Mutating a nanobody against ClpS

The target is the ATP-dependent Clp protease adapter protein ClpS from Pelagibacterium: MSDTSTKQRTQTKLKTARPKLHKVILINDDYTPREFVVKVLESVFRLAEPQAESIMMTAHQKGAAVIAVYTKEIAETKADEAIELSQQFGFPLMVTTEPEE

The starting nanobody, numbered sequentially rather than by an antibody scheme: DVQLVESGGGLVQPGGSLRLSCAYSGSSVSYGIMDWYRQAPGKERELVAGIFRDSRTGADSTNYADSVKGRFTISRDSAKNTVYLQMNSLKPEDTAVYYCNAFVRVNDRAGNYWGQGTQVTVSS

A model of the two together, with the target as the first chain:
Amino acid sequence: MSDTSTKQRTQTKLKTARPKLHKVILINDDYTPREFVVKVLESVFRLAEPQAESIMMTAHQKGAAVIAVYTKEIAETKADEAIELSQQFGFPLMVTTEPEE
Amino acid sequence: DVQLVESGGGLVQPGGSLRLSCAYSGSSVSYGIMDWYRQAPGKERELVAGIFRDSRTGADSTNYADSVKGRFTISRDSAKNTVYLQMNSLKPEDTAVYYCNAFVRVNDRAGNYWGQGTQVTVSS
Repeated sequence: MSDTSTKQRTQTKLKTARPKLHKVILINDDYTPREFVVKVLESVFRLAEPQAESIMMTAHQKGAAVIAVYTKEIAETKADEAIELSQQFGFPLMVTTEPEE
Repeated sequence: DVQLVESGGGLVQPGGSLRLSCAYSGSSVSYGIMDWYRQAPGKERELVAGIFRDSRTGADSTNYADSVKGRFTISRDSAKNTVYLQMNSLKPEDTAVYYCNAFVRVNDRAGNYWGQGTQVTVSS
């Protein structure tokens, strides 16, 4: 009599691992216009305008603000997209990532 | 100078479809953020969908309001200098004036430029 149920258990465990999360952080600067910062938060990070305004103001007041949290690959992609869009507009916007811990 | 002209609005029954067009001009618009907004009677103007070119990949990046996800699609034809909003499964709640917006840098400033709007009416 064959026992086929044992073969499948090992495969299932590997598929449920959860990746580590990373923060995406907006860094304040004195040169990037506030309306551009808000537009980036809306367009790249898909935030509603009130939330984007709040994050921009937090960065202004505190020097930095957390925009959102993603897996490492998505966080890095979103940060790069924001920086590239800023470079296309000619502004020095800085967005960084770090592990959430 | 930045100019935007919307077209394609009209009267349609619930469940129907329309495609809006936004013809744009100005050298900076190709690198700007293009959005569709709408304003229903007695309500504030709201963002519906947006598109910008991701220069790292050469592909467009898009976003949508939750109320239109899965029904509306924003796209760009760069050869025609036109952004489209394909609106499917239209509901009476989609009745509004739809505005094209470009957020672009001109000289040392960045700002919003607006079209005149096109009316969409969804009614039985």

All structures and outcomes here are computed predictions, with nothing measured in a laboratory.

Would you expect tyrosine in place of the binder's Phe52, in CDR2, to destabilise the complex?

Result: No, predicted stability stays about the same. The ring still lies against target Ser43, Glu81 and Leu85, giving up Val44 while its new hydroxyl hydrogen-bonds to Glu81. The starting nanobody remains the working design.

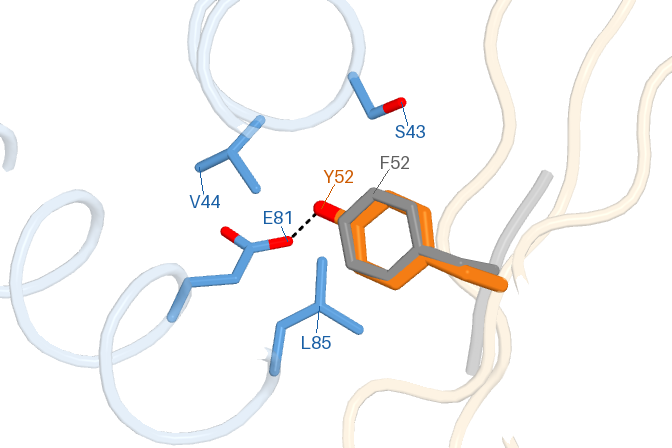
Tyrosine (orange) in place of Phe52 (gray), with target Ser43, Val44, Glu81 and Leu85 (blue). These views use one predicted model apiece and draw its polar contacts as dashes; the text follows the consensus of the predictions, so the two can differ.

Would I regret ordering a variant with valine in place of Ile33, asparagine in place of Ser55 and lysine in place of Arg105, one mutation per CDR?

Result: Not really; predicted binding is essentially unchanged. The shorter valine keeps target Leu85 and Phe89 but loses Lys39 and Ser43. Asparagine still meets target Glu84 and Gln88, and lysine retains a hydrogen bond to the Phe89 backbone. None is carried forward.

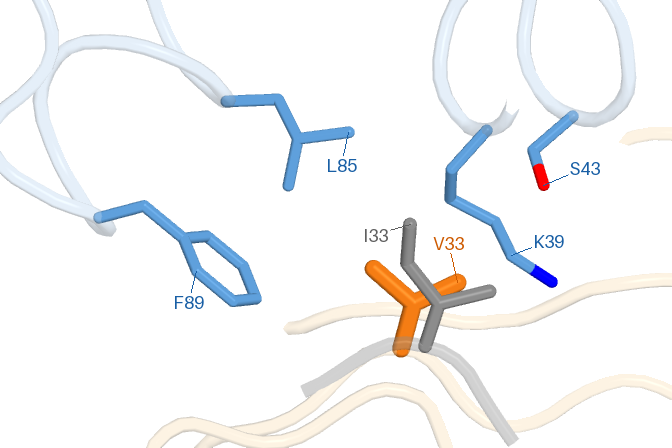
Valine in place of Ile33, with target Lys39, Ser43, Leu85 and Phe89.

Does asparagine in place of Tyr31, in CDR1, make the modelled binder less effective?

Result: No, it is predicted to be about equally effective. Tyrosine only grazes target Gln88 and Phe89, and asparagine grazes Phe89, so there is probably little to lose. The working design stands.

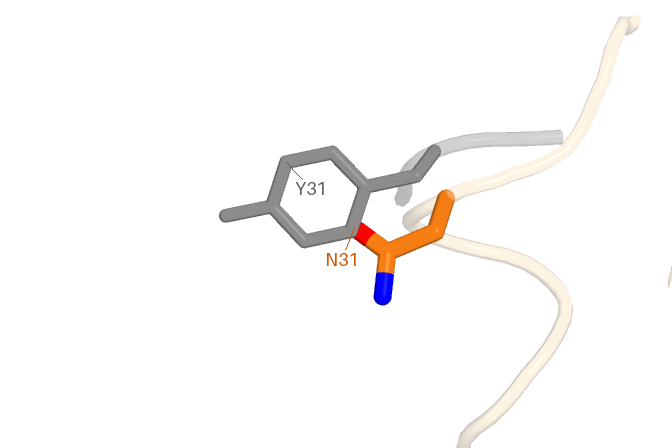
Asparagine in place of Tyr31, with no target residue near enough to draw.

Claim: a variant with arginine in place of Ala110, in CDR3, is predicted to bind about as well as the working design. True or false?

Result: False; predicted binding is far worse. Alanine rests against target Phe89 and Phe91, whereas the variant cannot be placed reliably. A long, charged side chain probably suits this aromatic patch poorly.

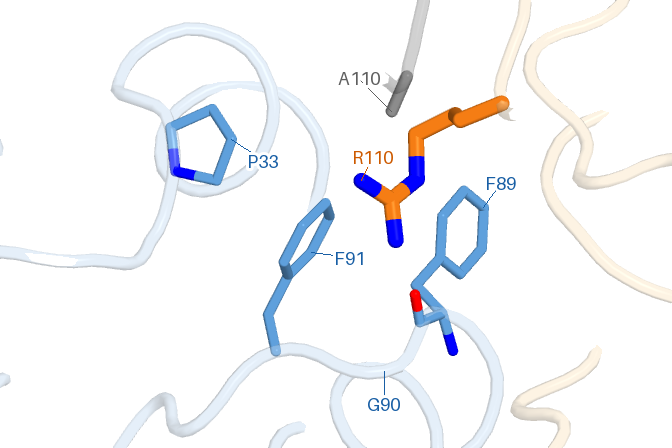
Arginine in place of Ala110, overlaid on the earlier pose, with target Pro33, Phe89, Gly90 and Phe91.

Could proline in place of Phe103, in CDR3, tighten the binder's predicted hold?

Result: No, the predicted hold is far looser, and no dependable binding arrangement emerges. Phenylalanine sits among target Glu35, Phe36, Lys39 and Phe89. Proline removes that aromatic surface and constrains the backbone, either of which could explain the loss.

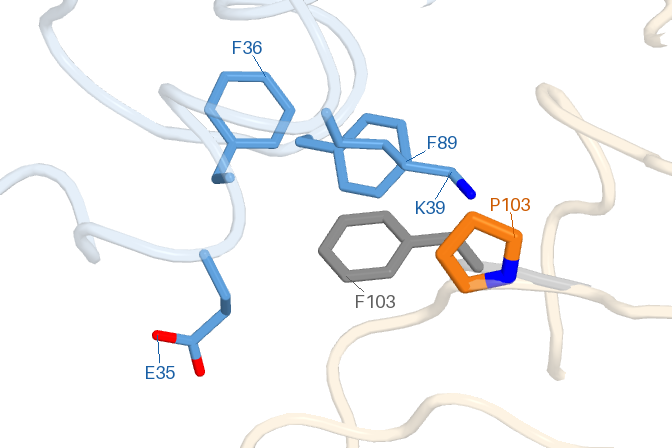
Proline in place of Phe103, overlaid on the earlier pose, with target Glu35, Phe36, Lys39 and Phe89.

What is your best estimate: does glycine in place of the binder's Arg56, in CDR2, strengthen, weaken or preserve binding?

Result: It preserves binding, by this prediction. Arginine lies along target Asp80, Glu81 and Glu84, while glycine only brushes Glu84. Despite its complementary charge, the arginine appears dispensable. The working design is unchanged.

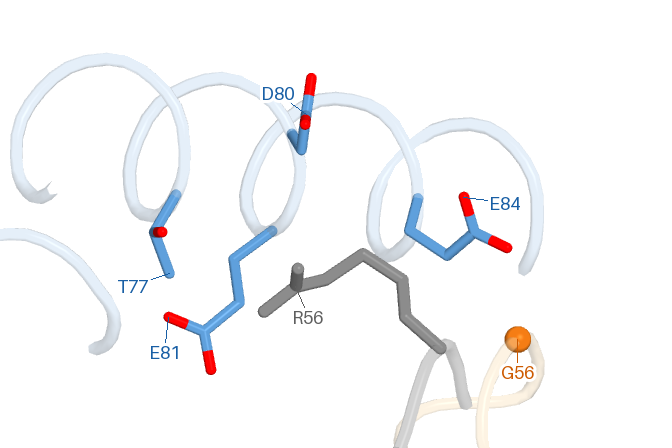
Glycine in place of Arg56, with target Thr77, Asp80, Glu81 and Glu84.

Would you expect isoleucine in place of the binder's Ser55 to destabilise the complex?

Result: No, computed stability is similar. Serine's hydrogen bonds to target Glu84 and Gln88 give way to packing against the same residues, which may compensate. Serine stays.

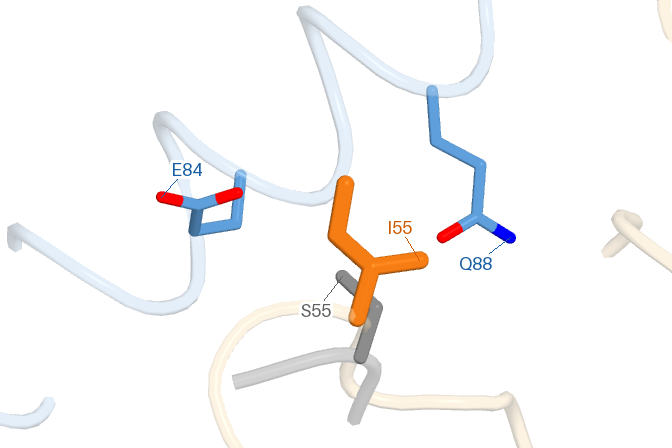
Isoleucine in place of Ser55, with target Glu84 and Gln88.

Would I regret ordering a variant with asparagine in place of Tyr31, arginine in place of Asp54 and serine in place of Arg56?

Result: No, predicted binding improves, and this becomes the working design. In CDR2, Asp54 puts a negative charge near target Glu81, whereas Arg54 forms a salt bridge with target Glu84. Binder Ser56 hydrogen-bonds to that same glutamate through both backbone and side chain, while Asn31 remains peripheral. Binder Tyr64 and Asp66 also engage target Arg46. Better charge matching is a plausible cause, though no mutation can be credited alone.

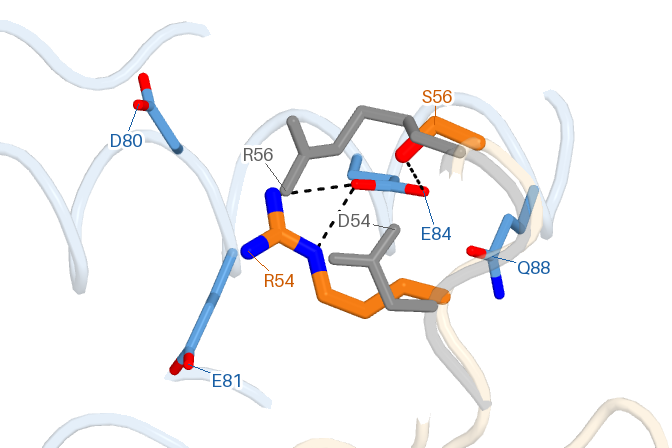
Arginine in place of Asp54 and serine in place of Arg56, the old binder overlaid on the new pose, with target Asp80, Glu81, Glu84 and Gln88.

Does threonine in place of Arg105, in CDR3, make the modelled binder less effective?

Result: No, predicted binding is comparable. Arginine lies against target Phe89 and Phe91 and hydrogen-bonds to the Phe89 backbone. Threonine scarcely reaches Phe89, so those contacts seem optional. Arginine is retained.

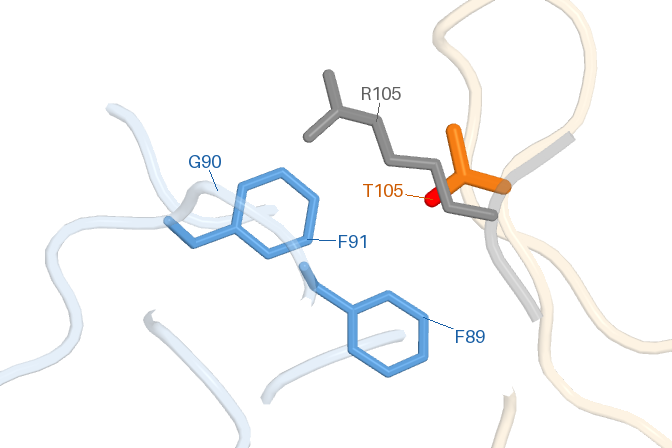
Threonine in place of Arg105, with target Phe89, Gly90 and Phe91.

Claim: a variant with alanine in place of Asp35, leucine in place of Phe52 and glycine in place of Ser56 matches the working design in predicted binding. True or false?

Result: False; it is predicted to bind far worse, with no trustworthy placement. The mutations remove the CDR1 carboxylate that pairs with target Lys39, the ring against target Val44 and Leu85, and a hydroxyl bonded to target Glu84. Their shares of the damage cannot be separated.

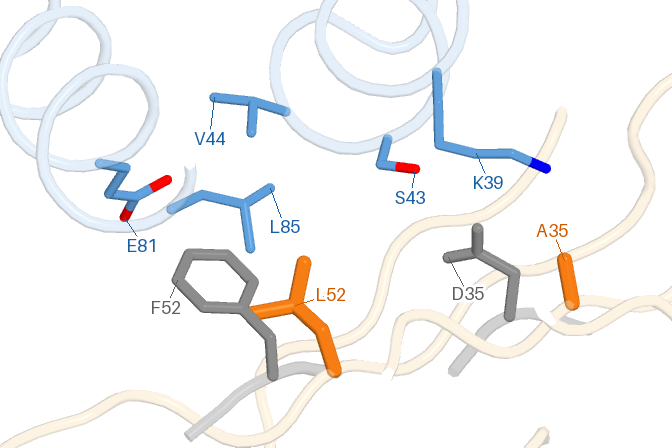
Leucine in place of Phe52 and alanine in place of Asp35, with target Lys39, Ser43, Val44, Glu81 and Leu85.

Could phenylalanine in place of Arg105 tighten the binder's predicted hold?

Result: No, the predicted hold is looser. The ring meets target Phe89 and Phe91 without arginine's hydrogen bond, and binder Ala110 loses contact with target Phe91. Since threonine gives up that bond harmlessly, crowding by the rigid ring is a likelier explanation.

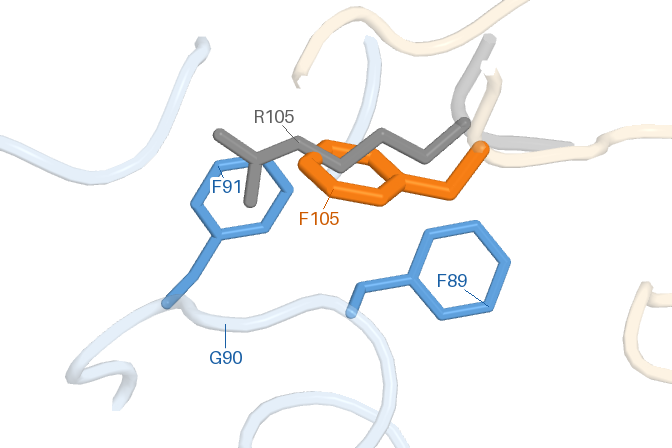
Phenylalanine in place of Arg105, with target Phe89, Gly90 and Phe91.

What is your estimate for a variant with isoleucine in place of Gly32, glutamate in place of Arg54 and valine in place of Ala110: stronger, weaker or similar binding?

Result: Weaker, by this prediction. Glutamate forfeits the salt bridge to target Glu84, and binder Ser55 loses its hydrogen bonds to target Gln88. Isoleucine, in CDR1, only skims target Phe89, while valine keeps Phe91 and adds Glu35. The charge reversal is a reasonable suspect, but it is not isolated.

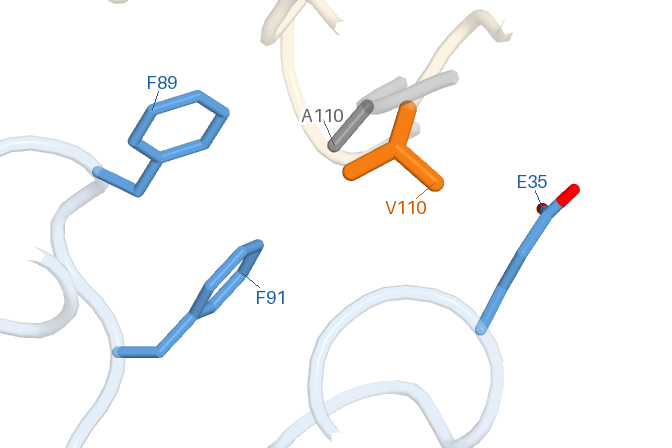
Valine in place of Ala110, with target Glu35, Phe89 and Phe91.

Would you expect a binder with phenylalanine in place of Gly32, asparagine in place of Ser56 and asparagine in place of Gly111 to form a less stable complex?

Result: Yes, predicted stability falls. Asn56 preserves the hydrogen bonds to target Glu84, position 32 still grazes target Phe89, and position 111, in CDR3, loses only a faint contact with target Glu35. These contacts do not explain the decline; the loops may need one or both glycines.

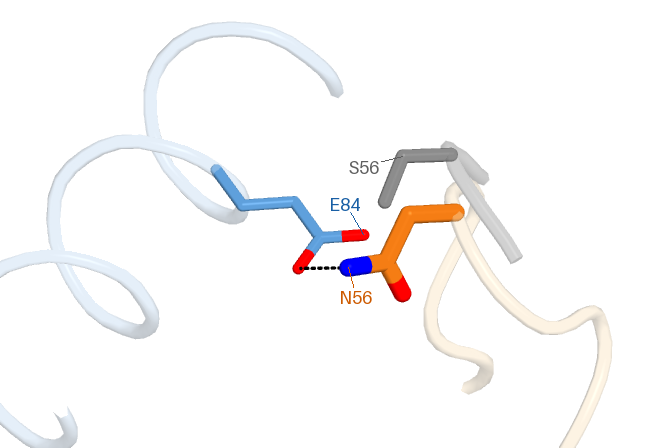
Asparagine in place of Ser56, with target Glu84.

Is isoleucine in place of the binder's Val104, in CDR3, something I'd regret ordering?

Result: Not really; predicted binding hardly moves. Either side chain only brushes target Phe89. The salt bridge from binder Asp66 to target Arg46 disappears without evident cost. Valine stays.

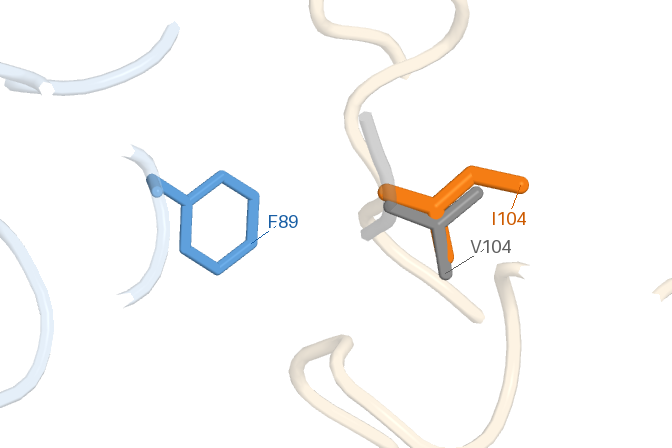
Isoleucine in place of Val104, with target Phe89.

Do tyrosine in place of Asn31, leucine in place of Met34 and aspartate in place of Arg54 make the modelled binder less effective?

Result: Yes, it is predicted to be less effective. In CDR1, position 31 stays marginal and position 34 has no lasting target contact. Aspartate replaces the salt bridge to target Glu84 with a like charge, and binder Ser55 loses its backbone bond to that glutamate. Repulsion is a plausible cause, though the other mutations may contribute.

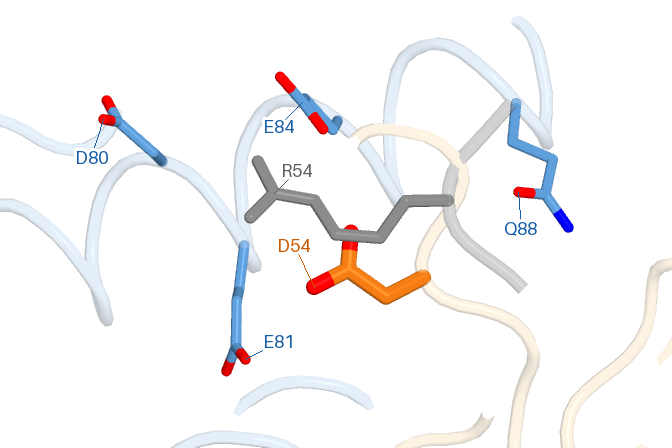
Aspartate in place of Arg54, with target Asp80, Glu81, Glu84 and Gln88.

Claim: a variant with glutamate in place of Ile33, histidine in place of Ser55 and isoleucine in place of Arg105 is predicted to bind about as well as the working design. True or false?

Result: False; predicted binding is far worse, and the binder sits differently. Ile33 contacts target Lys39, Leu85 and Phe89, whereas its replacement pairs with target Arg34. Histidine moves to target Glu35 and Glu53, and the new isoleucine to Glu35 and Lys39. A charge facing the hydrophobic patch may disfavor the original arrangement, but that mutation is not tested alone.

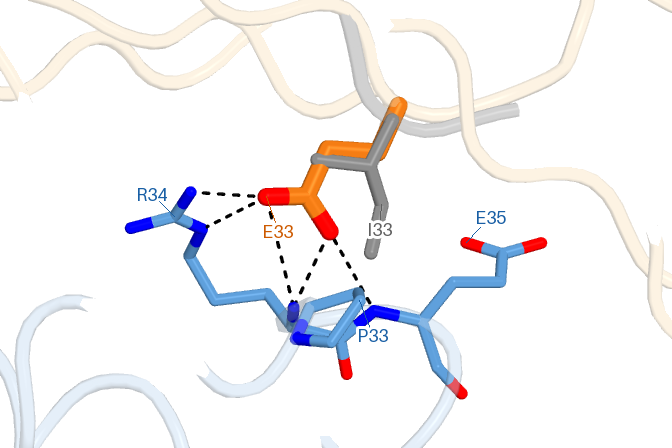
Glutamate in place of Ile33, the old binder overlaid on the new pose, with target Pro33, Arg34 and Glu35.

Could histidine in place of Asn112, in CDR3, tighten the binder's predicted hold?

Result: Yes, the predicted hold is tighter, and histidine joins the working design. Asparagine hardly reaches target Lys39, while the larger ring rests against it. That packing may explain the gain, which comes although binder Tyr64 and Asp66 lose their bonds to target Arg46, and binder Asn101 its bond to target Lys39.

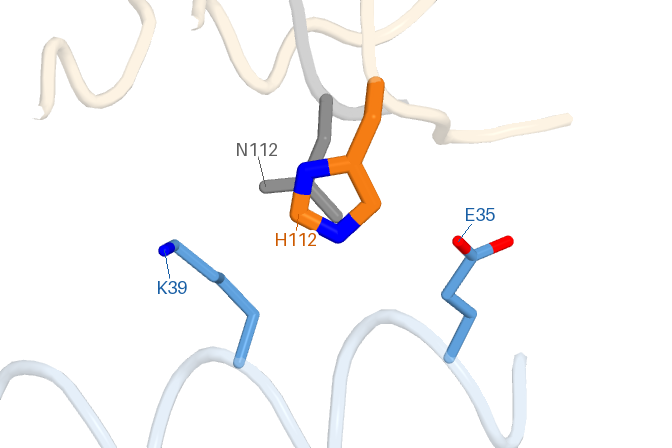
Histidine in place of Asn112, with target Glu35 and Lys39.

In this working design, would you estimate that tyrosine in place of Phe52 strengthens, weakens or preserves binding?

Result: It preserves binding, as computed. Tyrosine keeps target Leu85 and again trades contact with Val44 for a hydrogen bond to Glu81, apparently an even exchange. Phenylalanine stays.

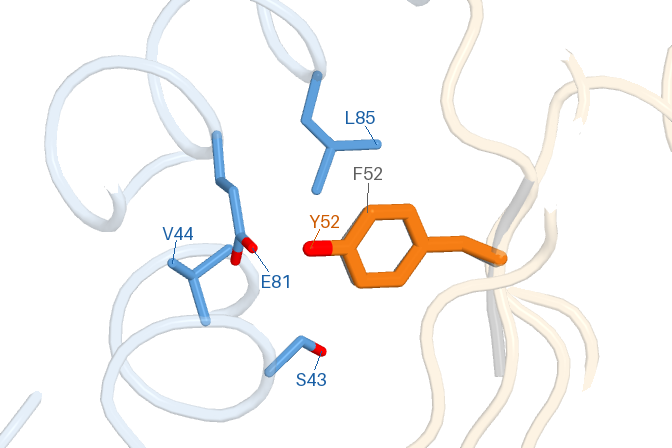
Tyrosine in place of Phe52, with target Ser43, Val44, Glu81 and Leu85.

Would you expect leucine in place of the binder's Ala110 to destabilise the complex?

Result: No, the complex is predicted to be more stable, and leucine is kept. It retains target Phe89 and Phe91 and extends to Pro33 and Phe36, while binder Arg54 gains a salt bridge to target Glu81. Leucine probably fills the nonpolar patch better than alanine, without the charge arginine brings there.

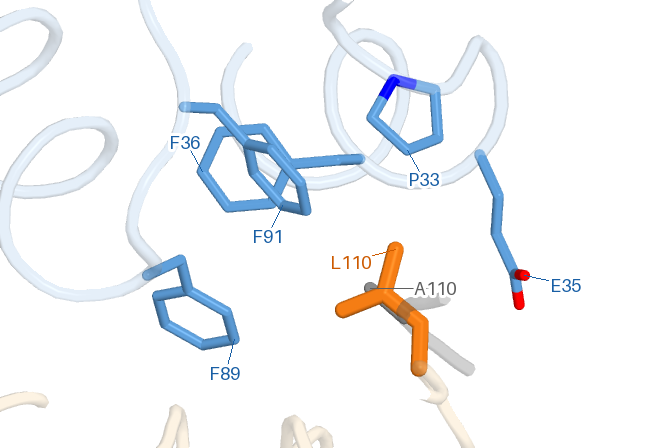
Leucine in place of Ala110, with target Pro33, Glu35, Phe36, Phe89 and Phe91.

The best design overall carries Asn31, Arg54, Ser56, Leu110 and His112, and is predicted to bind far better than the start, with a confidently modelled interface: DVQLVESGGGLVQPGGSLRLSCAYSGSSVSNGIMDWYRQAPGKERELVAGIFRRSSTGADSTNYADSVKGRFTISRDSAKNTVYLQMNSLKPEDTAVYYCNAFVRVNDRLGHYWGQGTQVTVSS

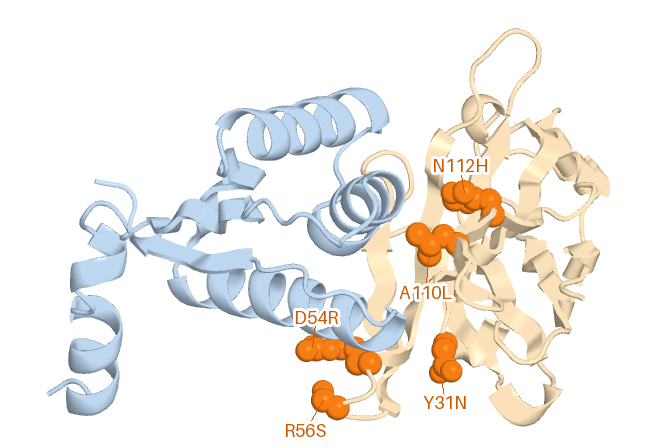
The final complex, with the target pale blue, the binder pale orange and side chains that differ from the start as orange spheres.

What does this target want from a binder?

The predictions favor nonpolar side chains over its hydrophobic surface. Binder Phe103 and Leu110 cover target Phe36 and Phe89, with the leucine also reaching Pro33 and Phe91. Binder Ile33 and an aromatic ring at position 52 cover target Leu85.

Around that core, they favor complementary charges and hydrogen bonds. Binder Arg54 pairs with target Glu81 and Glu84, supported by serines at binder positions 55 and 56. Target Lys39 receives a salt bridge from binder Asp35, a hydrogen bond from framework Tyr37 and packing from His112. Binder positions 31, 55, 56, 104 and 105 each tolerate at least one substitution.

The predictions disfavor proline at binder position 103, arginine at 110 and phenylalanine at 105. Less certainly, because these mutations come only in groups, they also argue against acidic residues at 33 or 54, removing Asp35, and replacing Gly32 or Gly111.